Mutating a minibinder against the penicillinase repressor

The target is the bacterial penicillinase repressor: MKLPQKEVSAAEWEIIHAVWQADEPITVRQVLDQTYPRGEKAYTTVQTLMNILVEKGFLSRRKQGRLNYYTAAIHREEVLRGSLANIAQRMFQGSWGAMASFLVHSVPLTPEELAELKKTLDEQGGDK

The starting design is a 63-residue minibinder: SDQFFRDALESAEEIGRSLGVDPEVTERALDAIRRARRRGSSPENMLAALRALVRLVLVAARQ

Predicted complex (target, then binder):
Amino acid sequence: MKLPQKEVSAAEWEIIHAVWQADEPITVRQVLDQTYPRGEKAYTTVQTLMNILVEKGFLSRRKQGRLNYYTAAIHREEVLRGSLANIAQRMFQGSWGAMASFLVHSVPLTPEELAELKKTLDEQGGDK
Amino acid sequence: SDQFFRDALESAEEIGRSLGVDPEVTERALDAIRRARRRGSSPENMLAALRALVRLVLVAARQ
């Protein structure tokens, strides 16, 4: 499993998603302003959640000057691969080939969609 | 079996939440799986549930 095994709350996912959308390392203030622009959460709450996510392995933290900057330690593609692995395991008896066959024959996909999905499945070890 | 549909629902909820899919899109996938479940455990209804789940995966992948 490439994902950390620790449970992630809804609030924690909101923050991870904000970090994934950032092109550069991001501060607590930037996450707060981007994700909670109406004051839905206090600065210290967002700071605490971001540091919990560092402890859980979803974010990395680096101090530059006076501020901590955060980047993703687990990327969106890794989470997607984990979800596909769970589907293959639970619903296709661990057979990536069976899942790929189902996708190709049972879901109307554009060539672009097929290419994206094939790329993700190939990163799972190419069991086709 | 009914476990198949519960697994599909759980997978859809996890994907929607962890990959940040629009809640309305996630709910549509969940509703499609629930409708298939209510119709029974025939291969056709299981296929319908899998199609809904895979469509949600594709939406997540394109984000």

The site is mostly helical. The binder's helix 3 lies along a hydrophobic surface that includes target I87, M91, F92, F102 and L103. Its helix 1 runs past target M91 and the positively charged R90 toward W13, H17, V79 and L80.

All structures and outcomes here come from computation, not measurement. Each variant is built on and compared with the reference, the best design so far, beginning with the starting design. Mutations always belong to the binder.

Variant 1. Does L19F improve or worsen predicted binding? Result: It worsens it. Binder L19, on helix 1, rests against target V79 and L80, and with phenylalanine there the binder cannot be placed reliably. A rigid aromatic ring may fit this patch less well than leucine does.

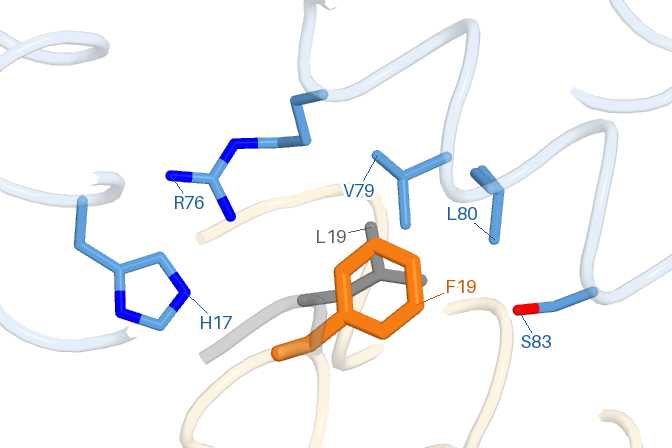
L19F near target V79 and L80, with the old side chain in gray, the new one in orange and target residues in blue. In every panel, a dashed line is a polar contact in that particular model; the text counts only contacts that most of the models share.

Variant 2. What consequence does A60T have for binding? Result: Predicted binding becomes much weaker. Binder A60, on helix 3, hydrogen-bonds to target R76 through its backbone. The variant gives no trustworthy complex, but threonine branches close to the backbone and tends to suit helices poorly, so it may disturb that arrangement.

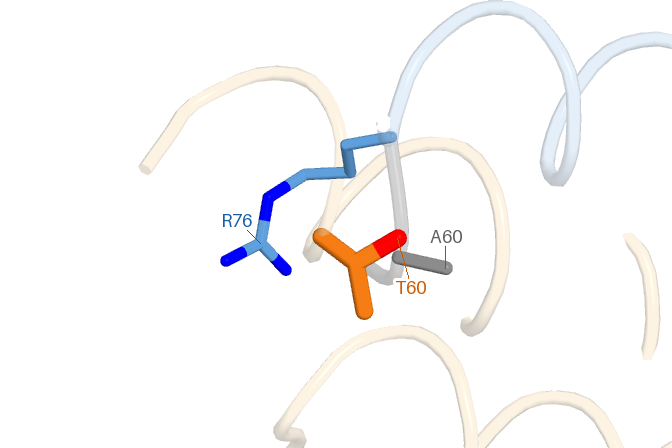
A60T beside target R76.

Variant 3. Put plainly, does L19E+R55M help or harm binding? Result: It harms predicted binding badly. Binder L19 contacts target V79 and L80, while R55, on helix 3, only grazes target P108. The new binding mode is uncertain. A charge against the hydrophobic patch is a plausible culprit, though neither mutation is tested alone.

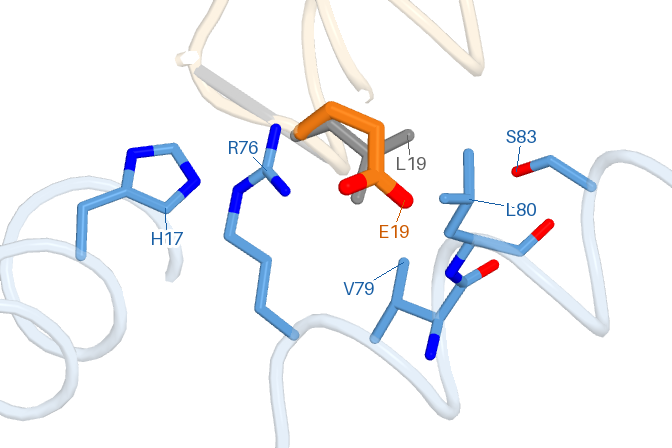
L19E near target V79 and L80, with the variant overlaid on the earlier design's pose.

Variant 4. Which label fits L19G: beneficial, detrimental or neutral? Result: Detrimental, by prediction. Glycine removes the side chain that meets target V79 and L80, and no dependable pose emerges. Lost hydrophobic contact and a more flexible helix could both contribute.

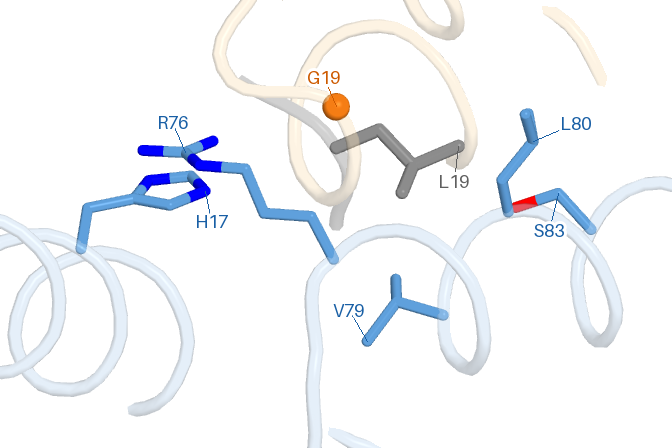
L19G with target V79, L80 and S83.

Variant 5. True or false: compared with the reference, L19I+Q63S changes binding very little? Result: False; predicted binding deteriorates sharply. The binder's terminal Q63 only brushes target R76, and the variant's contacts cannot be assigned with confidence. Isoleucine branches differently from leucine and may sit poorly against target V79 and L80, but the two mutations' effects cannot be separated.

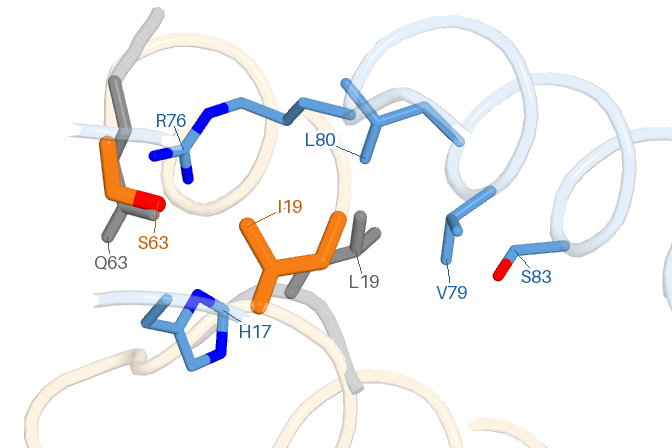
L19I+Q63S with target R76, V79 and L80.

Variant 6. Quick question: does A60I make the binder bind better? Result: No, it is predicted to bind worse. Without a reliable pose, the fate of the backbone hydrogen bond to target R76 is unknown. Isoleucine shares threonine's branching near the backbone, which suggests that compact, helix-friendly alanine suits this spot.

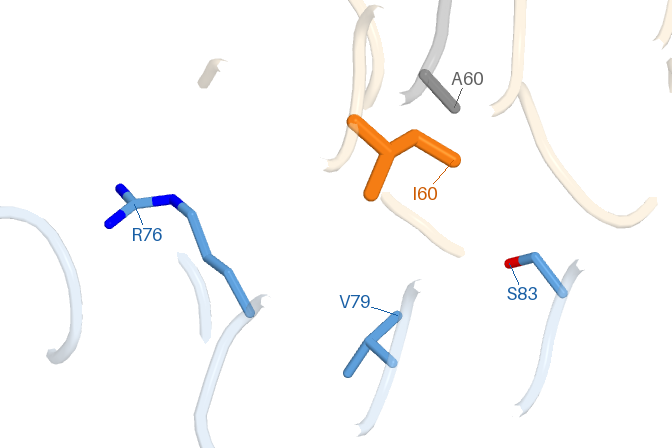
A60I near target R76, V79 and S83.

Variant 7. Does A60Y+A61W improve or worsen binding? Result: It worsens predicted binding. Binder A60 bonds to target R76, and its neighbor A61 lightly touches target R76 and L80. Two large rings may crowd this end of helix 3, although the modelled complex is too uncertain to show it. Bulk alone cannot explain position 60, since the smaller A60T costs more.

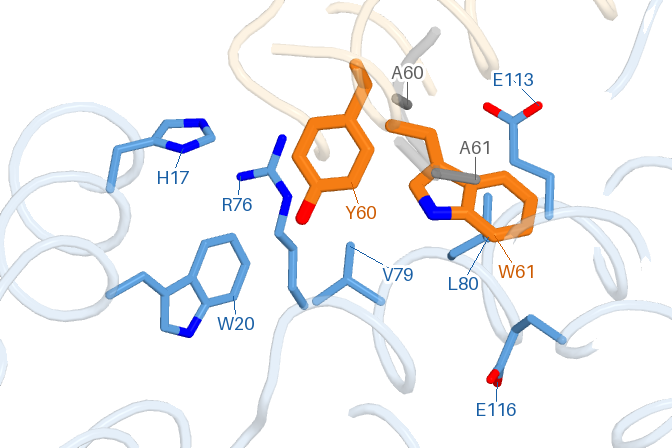
A60Y+A61W among target W20, R76, L80 and E113.

Variant 8. What does A8W do to binding? Result: Computed binding becomes weaker. Binder A8, on helix 1, sits against target M91, and the tryptophan variant finds no convincing placement. There may be too little room for so large a ring. The starting design remains the reference.

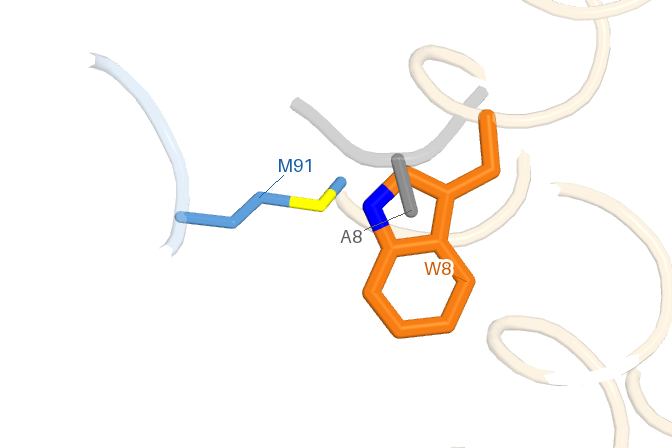
A8W beside target M91.

Variant 9. Does L47E help or harm binding? Result: It helps greatly in the prediction. Binder L47, on helix 3, lies against target F102. Glutamate keeps that contact and also reaches target S106, forming a hydrogen bond, so this position probably rewards a side chain with a polar tip. Contacts with target R90 rearrange too: binder S11 gains a hydrogen bond and E14 a salt bridge, while D7 loses its packing and salt bridge. L47E is carried forward in the new reference.

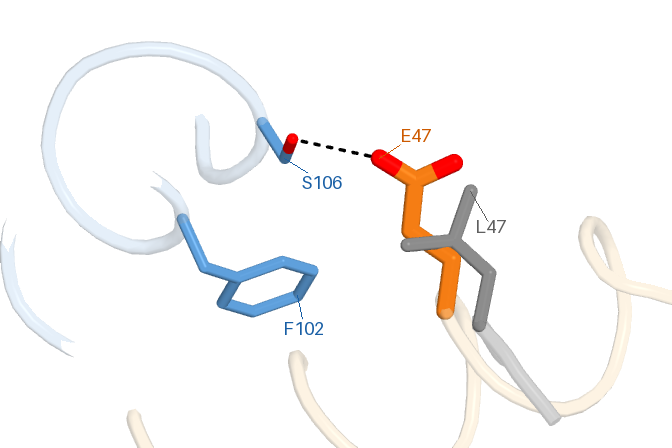
L47E with target F102 and S106.

Variant 10. Is S18D+L58A beneficial, detrimental or neutral? Result: Beneficial, as modelled. On helix 1, D18 keeps serine's contact with target W13 and its backbone hydrogen bond to target H17. On helix 3, A58 still touches target E113 but gives up leucine's contact with L117. Elsewhere, binder V54 gains packing against target F102, while binder L53 loses it against target M91, among other shifts. These changes do not clearly explain the gain or single out either mutation. Both join the reference.

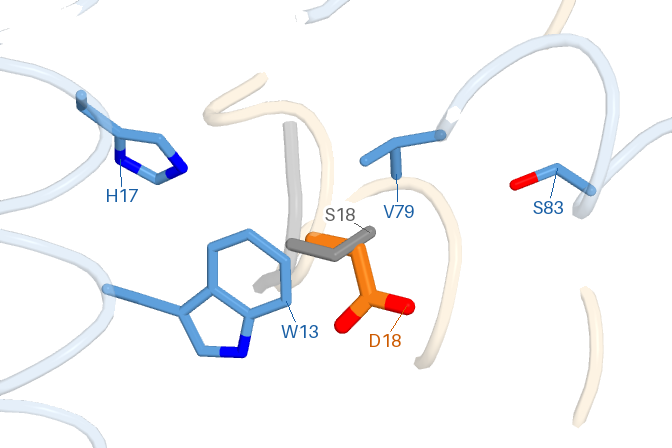
S18D near target W13 and H17.

Variant 11. True or false: L53Y leaves binding close to that of the reference? Result: False; predicted binding falls steeply. Binder L53, on helix 3, nestles against target I87, whereas the tyrosine variant has no credible bound pose. A larger ring carrying a hydroxyl may be hard to accommodate on this hydrophobic surface.

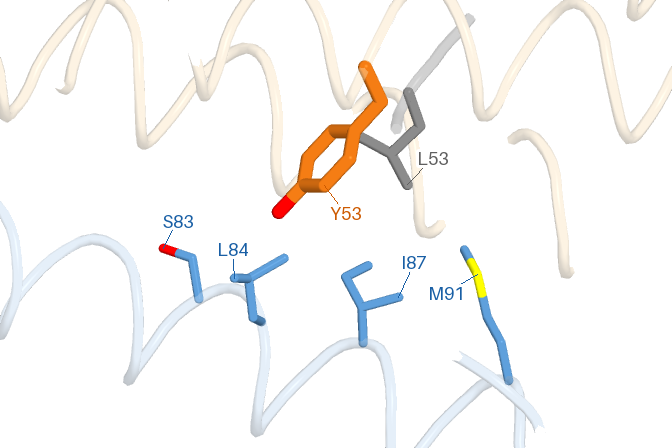
L53Y among target S83, L84, I87 and M91.

Variant 12. Does Q63E make the binder bind better? Result: No, predicted binding stays about the same. Glutamine and glutamate both only skim target R76. An opposite charge might seem useful there, but the chain's end is probably too loosely engaged to benefit. The reference keeps Q63.

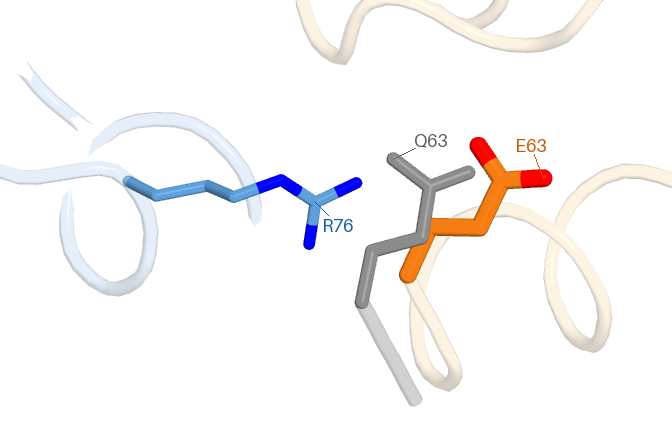
Q63E beside target R76.

Variant 13. Does A8S improve binding or worsen it? Result: It worsens predicted binding considerably. In this reference, binder A8 makes only glancing contact with target M91, as does serine. Farther along helix 1, however, binder R17 and D18 lose their packing against target W13, and the backbone hydrogen bond to target H17 passes from D18 to L19. Serine may shift the helix, since the local contact does not explain the loss.

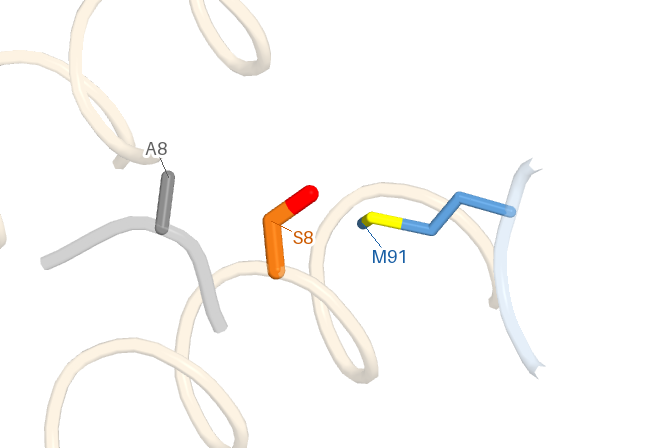
A8S beside target M91.

Variant 14. What consequence does V54F have for binding? Result: Predicted binding becomes stronger. Binder V54, on helix 3, contacts target F102, L103 and V107. Phenylalanine retains these and extends to target I87, F92 and M99, apparently filling hydrophobic space that valine leaves empty. Binder D7 and E10 also gain packing against target R90, though binder V57 loses contact with target L84. V54F enters the reference.

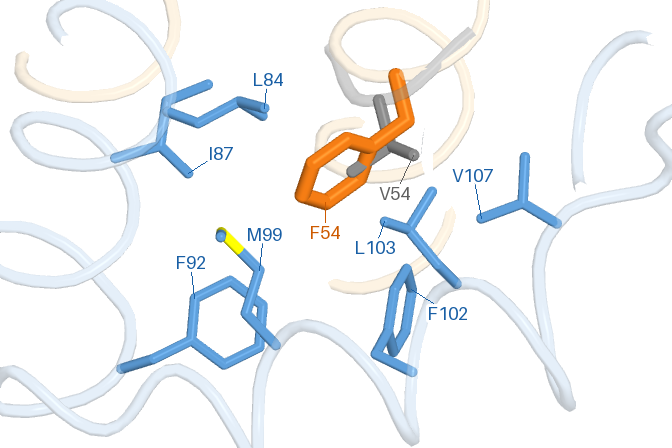
V54F among target I87, F92, M99, F102, L103 and V107.

Variant 15. Plainly, does R17V+R55L help or harm? Result: Neither, really, in the prediction. On helix 1, binder R17 leans on target W13, while valine scarcely reaches target W13 or H17. On helix 3, L55 keeps arginine's contact with target P108 and adds V107. A loss and a gain may cancel, or both may matter little. Neither mutation is kept.

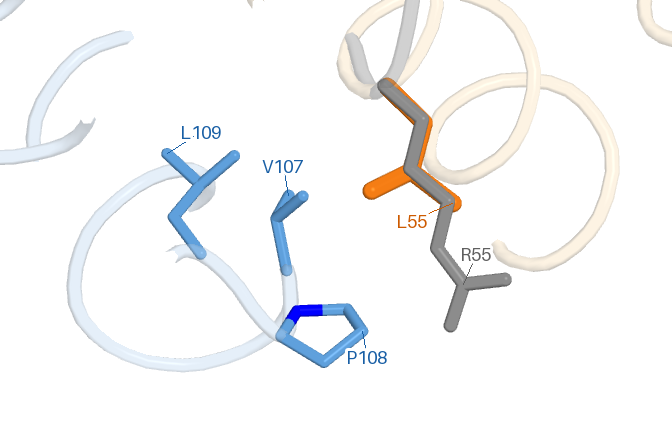
R55L near target V107, P108 and L109.

Variant 16. Which label suits D18N: beneficial, detrimental or neutral? Result: Neutral for predicted binding. In the current reference, binder D18 both touches and hydrogen-bonds to target W13, and its backbone bonds to target H17. Asparagine preserves all of this, suggesting that the negative charge is dispensable. D18 stays.

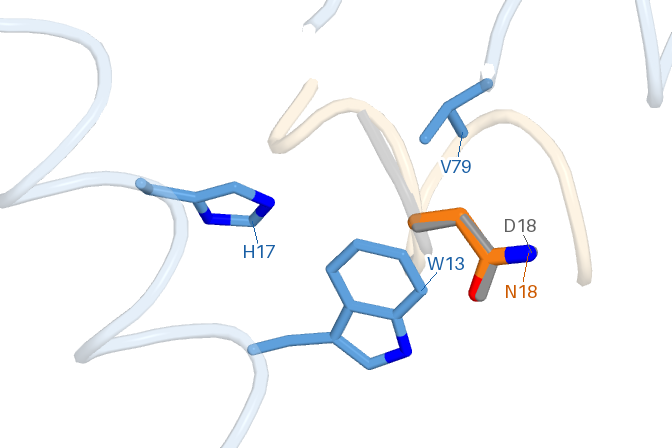
D18N with target W13, H17 and V79.

Variant 17. True or false: relative to the reference, L19Y changes binding very little? Result: False; computed binding deteriorates severely. Binder L19 now tucks against target W20, V79 and L80, with a backbone hydrogen bond to R76. Tyrosine retains packing only with V79, while hydrogen-bonding to target S83 and the backbone of V79 and L80. Binder I15 and R17 also lose their packing against target S83 and W13, respectively. The new polar bonds apparently cannot replace leucine's fit.

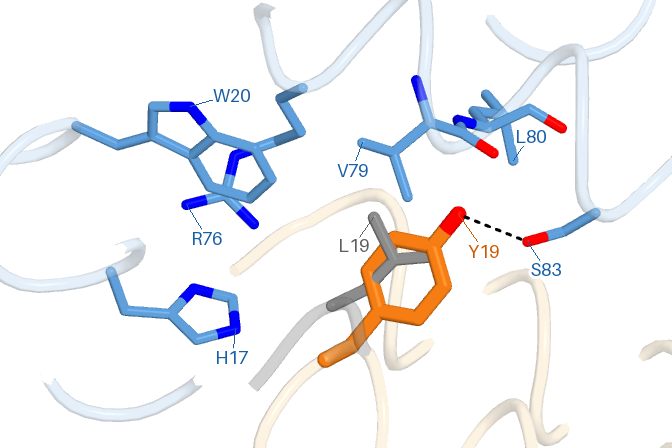
L19Y among target W20, R76, V79, L80 and S83.

Variant 18. Quick question: does V57N strengthen binding? Result: No, the variant is predicted to bind far worse. Binder V57, on helix 3, contacts target L117. Asparagine trades that for a hydrogen bond to target S83, which loses its contact with binder I15. Placing an amide among hydrophobic residues probably costs more than the bond returns.

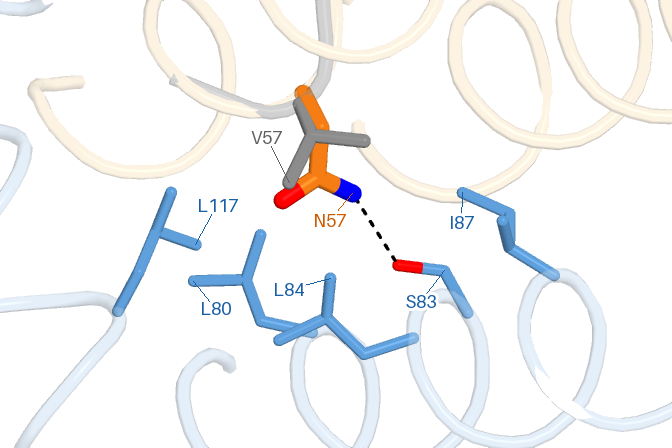
V57N near target S83, L84, I87 and L117.

The best design carries S18D+L47E+V54F+L58A and has a confidently modelled interface. It is predicted to bind far better than the starting design.

Its sequence is: SDQFFRDALESAEEIGRDLGVDPEVTERALDAIRRARRRGSSPENMEAALRALFRLVAVAARQ

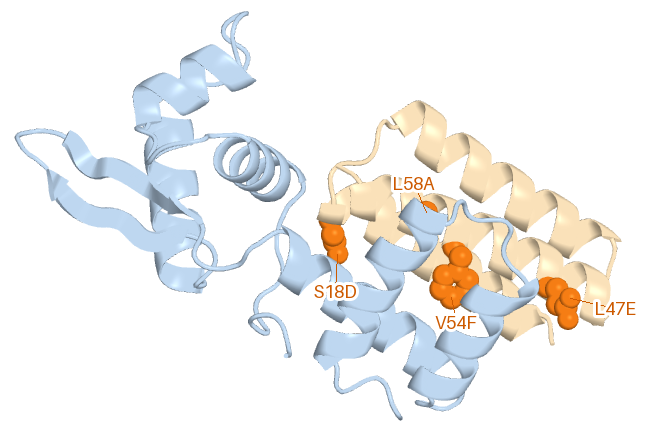
The final complex, with the target in pale blue, the binder in pale orange and side chains that differ from the start as orange spheres.

So what does this target want from a binder? The predictions favor a hydrophobic face on helix 3. Phenylalanine at binder position 54 reaches across the surface formed by target I87, F92, M99, F102, L103 and V107, supported by binder L50, L53 and V57. At position 47, beside target F102 and S106, they strongly prefer glutamate to leucine.

On helix 1, they favor leucine at 19 against target W20, V79 and L80, and alanine at 8 against target M91. Every variant that replaces either one fares worse. In the best model, binder D7, E10, S11 and E14 surround target R90 with acidic and polar groups. Aspartate and asparagine serve about equally at position 18 beside target W13, although the gain over serine appears only together with L58A.

The predictions argue against tyrosine at binder position 53, asparagine at 57 and the larger residues tried in place of A60. They also caution against trading hydrophobic packing for hydrogen bonds: the favored polar mutation at 47 keeps its existing contact, while L19Y and V57N give up packing to make their bonds.